Q: A phenylalanine stands out in the hydrophobic patch on this target, a MarR family transcriptional regulator from Pyrobaculum. How does the starting 85-residue minibinder fit around it?

The target sequence is MDERAVLEKLDKFLHTVRYDGFRVLFVLYFVNQRIKWADFIDTLDYGYLGSSFYMAALRLEKLGLVQRKRLDIKTFVRITDKGRKLVECLMPYVTEQ

The starting binder is MSEKEFIEEYKEILKEFVKDEEEIDFAKSALRMARKHGGKKDVIKVAESLLEAIEAAAKEHGLLTEEQIKELREKIKKLIEELKQ

Predicted structure:
Amino acid sequence: MDERAVLEKLDKFLHTVRYDGFRVLFVLYFVNQRIKWADFIDTLDYGYLGSSFYMAALRLEKLGLVQRKRLDIKTFVRITDKGRKLVECLMPYVTEQ
Amino acid sequence: MSEKEFIEEYKEILKEFVKDEEEIDFAKSALRMARKHGGKKDVIKVAESLLEAIEAAAKEHGLLTEEQIKELREKIKKLIEELKQ
């Protein structure tokens, strides 16, 4: 199943769950590399300011699921190995629909 | 112990070590997802995955002392053993 199809199923699955954290975590899982925050926000394809996603990433970092690195005015973000493990635990529930 | 009781106790333990309620709510939501769409085995798997991540982050970022990390680990592992029975 390709990345886009899984993300669409995830959105349907989580439409009643308001935690941006799951969307951030799963998108970073498929990106599977360190990415500039600005590029990540573009990948999410939202017309909104990224402030809620920024707060979600901060919470995920404190939970050990995401790593953020700030260099001057630029922020880089990636999923950690622990974040990948959690996504893999949850993926069957998203894909079995 | 029921899975619903396990999730609430997991949350209460996290409250002793994690200050941000939104972080706790995320963990609870992941556990509830495992309960809703899986079973006891799946809840345990997610609980262990979260614990490993939280321990690593606490150590890396200095969020908890080594004693606090050990206490968190022991409490969660004990709770997991109670769910297995």

A: That ring is the target's Phe22, and Phe26, Ser29, Ala30 and Met33 on the binder's second helix gather around it. The binder's third helix lies against target Leu63, Leu65 and Leu86, while polar binder residues meet target Arg59, Lys82, Lys85 and Tyr93. All structures and effects described here are computed predictions, plausible but unverified by measurement.

Q: Take the best design so far as the reference, beginning with this one. Is binding impaired by the binder changes Ile24Val and Lys77Glu?

A: Not at all; it is predicted to be enhanced. Position 24 is on the second helix and 77 on the fourth, and neither keeps steady contact with the target before or after. The contacts do not explain the gain, and neither change can be credited alone. Both carry forward into the new reference.

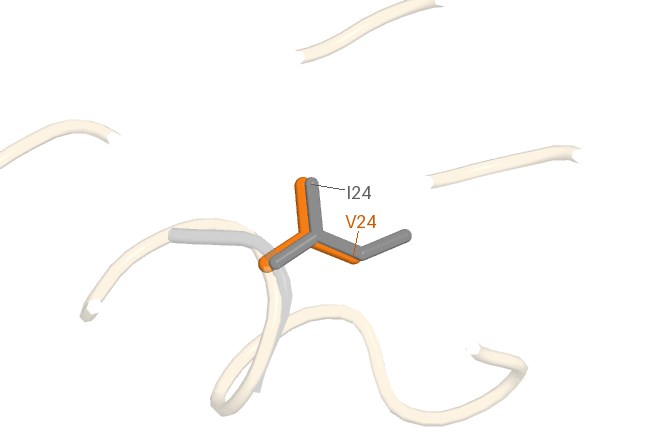
Ile24Val, with the old side chain gray and the new one orange; target residues, blue in these close-ups, are too distant to appear here. Dashes in these pictures mark polar contacts in a single prediction; only those that persist from model to model count as bonds in the text.

Q: Does Asp20Ile disrupt the binder's association with the target?

A: Yes, predicted association is severely disrupted. In the reference, Asp20 sits in a binder loop and forms a salt bridge with target Arg59. Isoleucine has no charge to offer the arginine, which may be why the design has no reliable placement on the target. Asp20 stays.

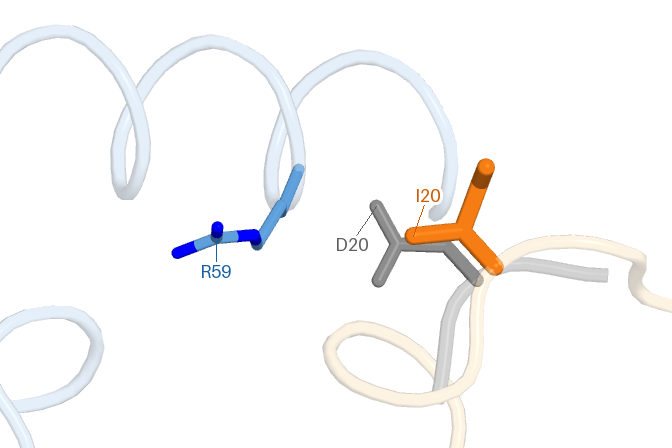
Asp20Ile beside target Arg59.

Q: Is the Phe26Trp design likely to gain or lose affinity?

A: It is expected to lose a great deal. Binder Phe26 nestles among target Gly21, Phe22, Leu60, Leu63, Leu65 and Leu86, a largely hydrophobic pocket. With tryptophan, no convincing complex emerges. Its larger double ring probably does not fit, and the reference keeps phenylalanine.

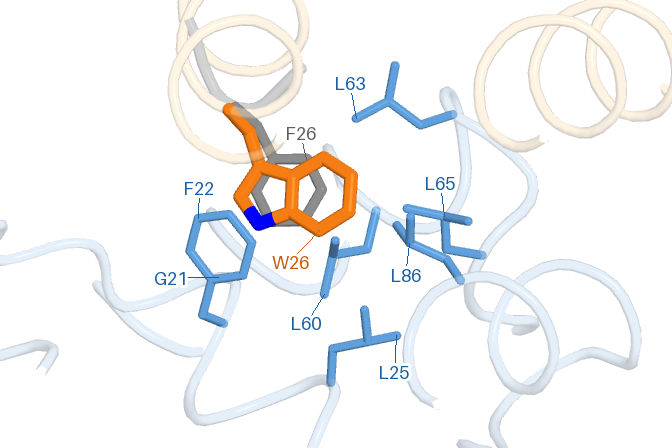
Phe26Trp laid onto the reference pose, among target Gly21, Phe22, Leu25, Leu60, Leu63, Leu65 and Leu86.

Q: Does the Ala57Gly design lose affinity for the target?

A: No, it gains predicted affinity. Ala57, on the binder's third helix, grazes target Glu61, Lys62, Leu63 and Gly64. Glycine still brushes all but Leu63, and binder Ala53 loses its packing against target Gly64 in this design. Removing the methyl may ease a tight approach, though the contacts give no clear reason for the gain. This becomes the reference.

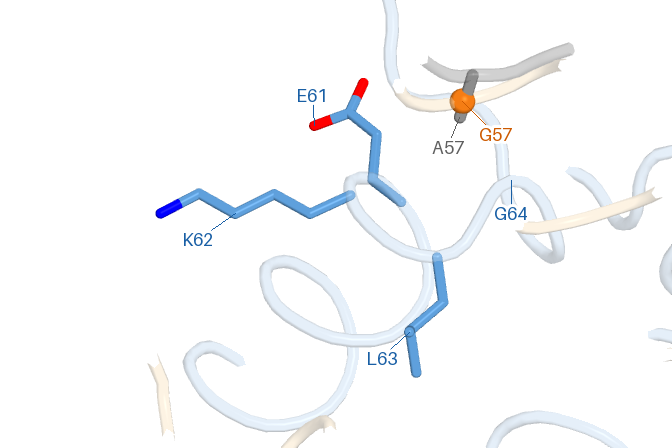
Ala57Gly beside target Glu61, Lys62, Leu63 and Gly64.

Q: Evaluate Ala30Met with Glu52Trp: better binder, worse binder, or equivalent?

A: A far worse binder, as modelled. In the reference, binder Ala30 rests on target Phe22, while binder Glu52 lies against target Lys82 and forms a salt bridge with Lys85. The changed binder docks differently, with its Met30 on target Leu44 and its Trp52 on target Leu71. Crowding at Phe22 or the lost charge could be responsible. Neither change is kept.

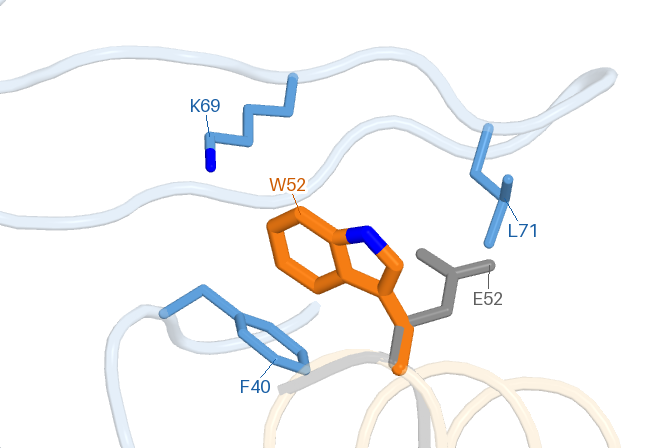
Glu52Trp, with the old binder laid onto the new pose, near target Phe40, Lys69 and Leu71.

Q: Does the Ser49Val design still hold onto the target as well as before?

A: Yes, and it is predicted to hold even better. Ser49, on the binder's third helix, makes a hydrogen bond to the backbone of target Leu86. Valine gives that up and packs against target Lys85 and Leu86. A leucine and the carbon stem of a lysine apparently suit a small nonpolar neighbor better than a hydroxyl. Val49 joins the reference.

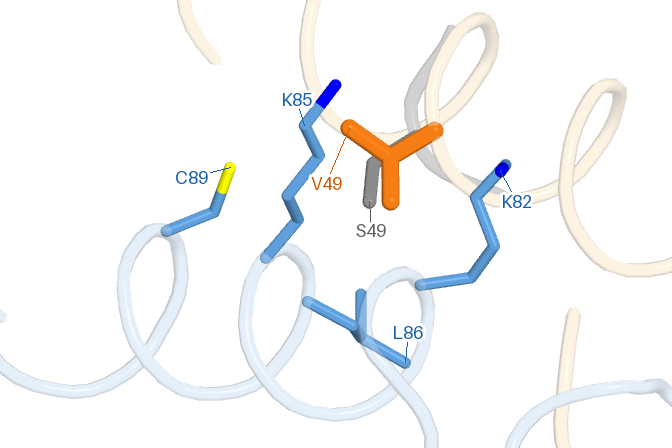
Ser49Val with target Lys82, Lys85, Leu86 and Cys89.

Q: Is binding impaired by Glu23Phe together with His37Asn?

A: Yes, computed binding is greatly impaired. At one end of the binder's second helix, Glu23 lies against target Arg59, Lys62 and Leu63; at the other, His37 meets target Phe13 and Tyr93. The new design finds no dependable position. It may suffer from a bulky ring among positive charges, from losing a ring among aromatics, or both. The reference stands.

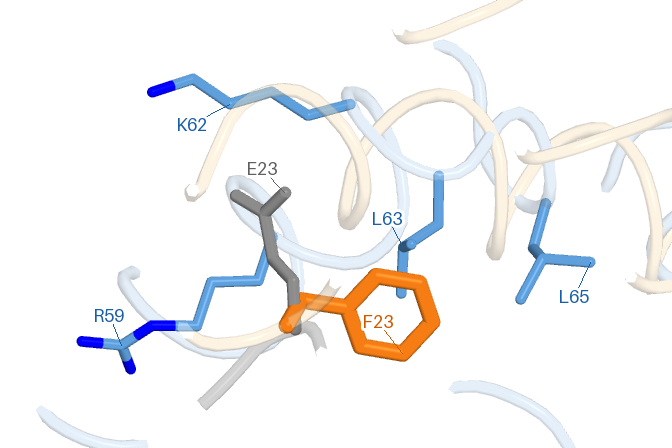
Glu23Phe laid onto the reference pose, near target Arg59, Lys62, Leu63 and Leu65.

Q: Does Arg32Asp disrupt association with the target?

A: No, predicted association is essentially unaffected. Although position 32 is on the binder's second helix, neither arginine nor aspartate there makes lasting contact with the target. That probably explains why reversing the charge matters so little. The reference keeps Arg32.

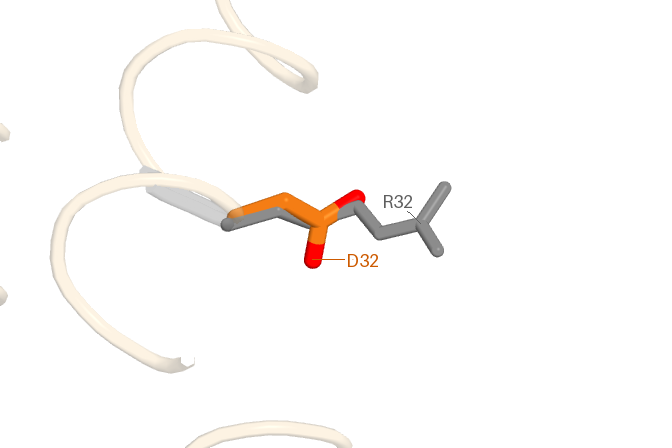
Arg32Asp, with no target residue near enough to draw.

Q: Assess whether a design with His37Trp and Gly38Leu is likely to gain or lose affinity.

A: It is predicted to lose affinity heavily. Binder His37 packs against target Phe13 and Tyr93, and Gly38, in the following loop, skims Tyr93. With both enlarged, the binder shifts, leaving its Trp37 just grazing target Thr43 and its Leu38 target Phe30. Binder Asp20 loses its salt bridge to target Arg59, and binder Asp42 loses its hydrogen bond and packing with target Tyr93. The combined bulk seems to unseat the binder, and both changes are dropped.

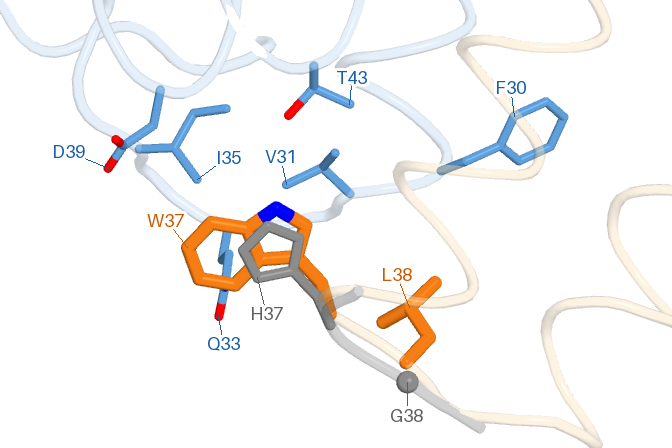
His37Trp and Gly38Leu, with the old binder laid onto the new pose, near target Phe30, Val31, Gln33, Ile35, Asp39 and Thr43.

Q: Does the Lys28Glu design lose affinity?

A: No, modelled affinity is preserved. This is another charge reversal on the binder's second helix, and neither side chain steadily engages the target, so there is presumably little to gain or lose. Lys28 remains in the reference.

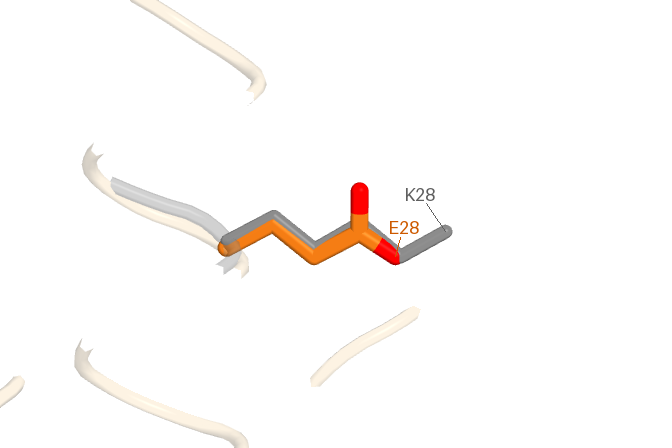
Lys28Glu, with no target residue close enough to show.

Q: Evaluate Ala30Leu with Ala53Leu: better, worse, or equivalent?

A: Much worse, by prediction. Binder Ala30 sits against target Phe22, and Ala53, on the third helix, against target Gly64, Leu65 and Lys82. With leucines, the binder cannot be placed with any certainty. Where a methyl already reaches the target, a longer side chain probably props the surfaces apart, though this pair cannot show which position objects. Both alanines stay.

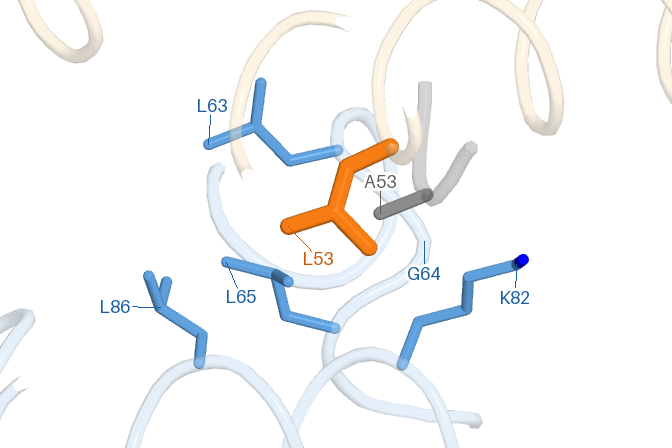
Ala53Leu with target Leu63, Gly64, Leu65, Lys82 and Leu86.

Q: Does the Glu23Gln design hold on as well as the reference?

A: Yes, it is expected to hold about as well. Binder Glu23 packs against target Arg59, Lys62 and Leu63. Glutamine lets go of Lys62, keeps the others and adds a hydrogen bond to the backbone of Arg59, while binder Asp25 picks up contact with target Tyr19. The negative charge at 23 therefore seems dispensable when the shape is similar. The change is not carried forward.

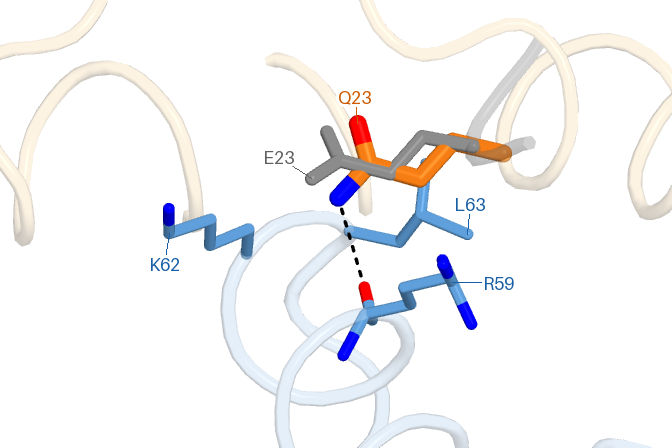
Glu23Gln beside target Arg59, Lys62 and Leu63.

Q: Is binding impaired by Asp20Gln?

A: Yes, predicted binding is badly impaired. Binder Asp20 pairs with target Arg59, and with glutamine there is no trustworthy bound arrangement. Glutamine can make hydrogen bonds, but it is neutral and longer. Taken with the isoleucine result, this suggests that the loop needs aspartate's charge or short reach, and that polarity alone is not enough. The reference is unchanged.

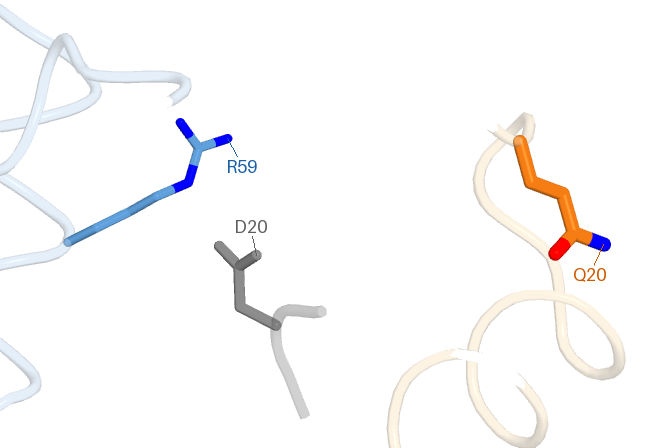
Asp20Gln laid onto the reference pose, beside target Arg59.

Q: Does His61Asn disrupt association?

A: No, computed association stays about the same. His61, on the binder's third helix, leans on target Glu61, whereas asparagine makes a hydrogen bond to that residue's backbone. One modest interaction appears to stand in for another. The reference retains histidine.

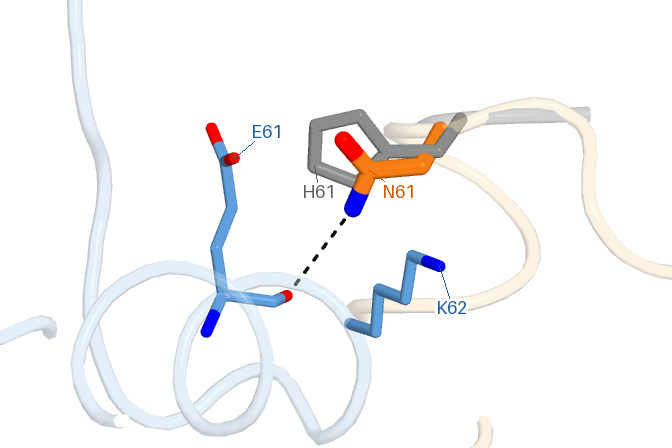
His61Asn near target Glu61 and Lys62.

Q: Is the Phe26Ile design likely to gain or lose affinity?

A: Likely neither; predicted affinity holds. Isoleucine at binder position 26 still touches target Leu60 and Leu63, but gives up the ring's contacts with Gly21, Phe22, Leu65 and Leu86. The contacts do not explain why that costs so little. Set against tryptophan, it suggests that this pocket tolerates a smaller hydrophobic side chain more readily than a larger one. Phe26 stays.

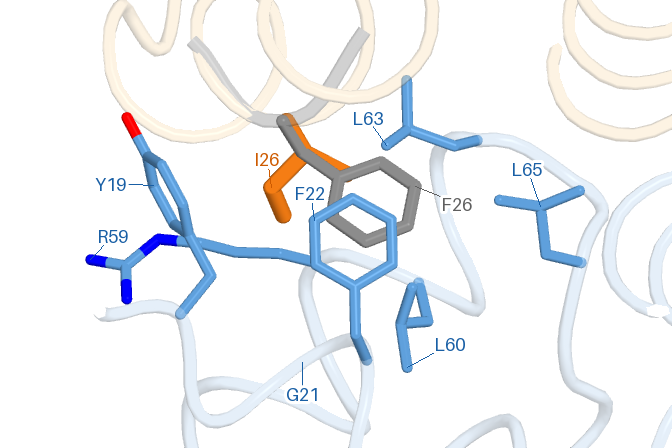
Phe26Ile among target Tyr19, Gly21, Phe22, Arg59, Leu60, Leu63 and Leu65.

Q: Does the Ala53Ile design lose affinity?

A: Yes, the predicted loss is large. Binder Ala53 fits against target Gly64, Leu65 and Lys82, and isoleucine leaves the design without a credible docking position. Target Gly64 has no side chain, so the helix probably approaches too closely to admit a branched residue. Here a change at 53 alone is enough to do the damage, and the reference keeps alanine.

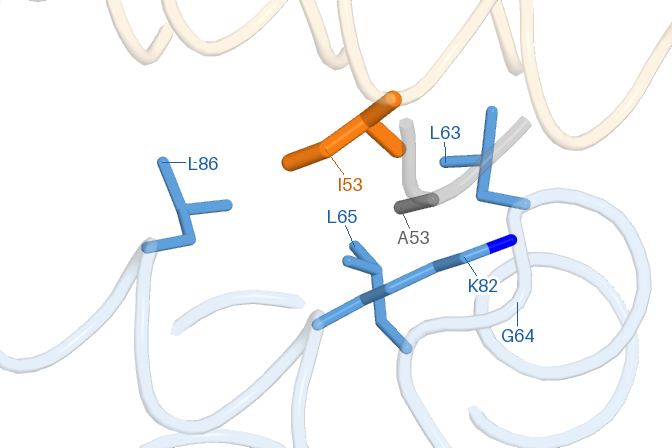
Ala53Ile with target Leu63, Gly64, Leu65, Lys82 and Leu86.

Q: Evaluate Asp20Thr with Glu52Val: better binder, worse binder, or equivalent?

A: A far worse binder, according to the predictions. In the reference, binder Asp20 forms its salt bridge with target Arg59, while binder Glu52 now only rests against target Lys82. With both replaced, no well-defined complex appears. Losing the aspartate could account for this, given the other changes at 20, but the effect of Val52 cannot be separated. Neither change is kept.

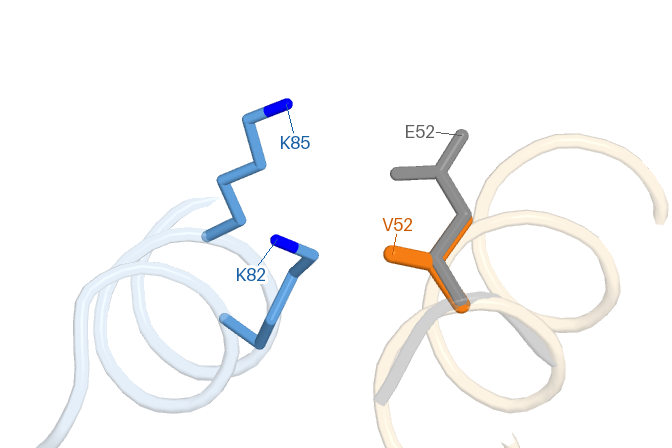
Glu52Val laid onto the reference pose, near target Lys82 and Lys85.

Q: Which design comes out best overall?

A: The reference carrying Ile24Val, Ser49Val, Ala57Gly and Lys77Glu. It is predicted to be a far better binder than the start, and its interface is modelled with confidence.

Its sequence is MSEKEFIEEYKEILKEFVKDEEEVDFAKSALRMARKHGGKKDVIKVAEVLLEAIEAGAKEHGLLTEEQIKELREKIEKLIEELKQ

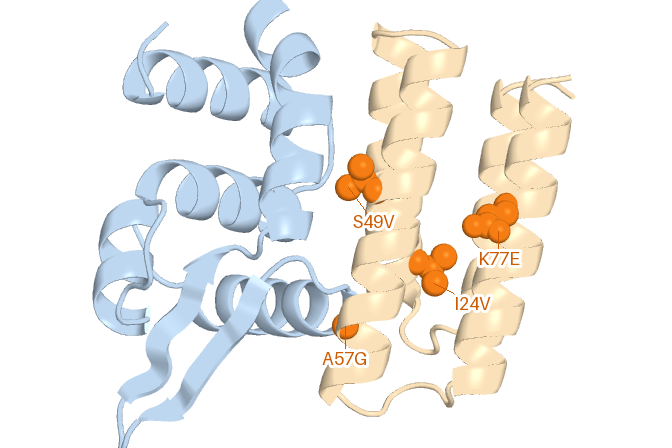
The whole final complex, with the target pale blue, the binder pale orange and the side chains that differ from the start as orange spheres.

Q: What does this target want from a binder?

A: The predictions favor a closely fitted hydrophobic center. Binder Phe26, Ala30 and Met33 surround target Phe22, while binder Val49, Leu50, Ala53 and Ile54 cover the patch around target Leu63, Leu65 and Leu86. Position 26 accepts phenylalanine or isoleucine, and 49 prefers valine to serine. Where the third helix passes target Gly64, small residues do best: alanine at 53 and glycine at 57.

Around that center, they favor aspartate at binder position 20, paired with target Arg59, and the best design keeps binder His37 and Asp42 against target Tyr93. Glutamine at 23, asparagine at 61 and charge reversals at 28 or 32 make little difference.

They disfavor replacing Asp20 with a neutral residue, putting tryptophan at 26 or adding bulk at 53. Larger residues at 30 or 38, phenylalanine at 23 and replacements at 37 or 52 also call for caution, although that evidence comes only from paired changes.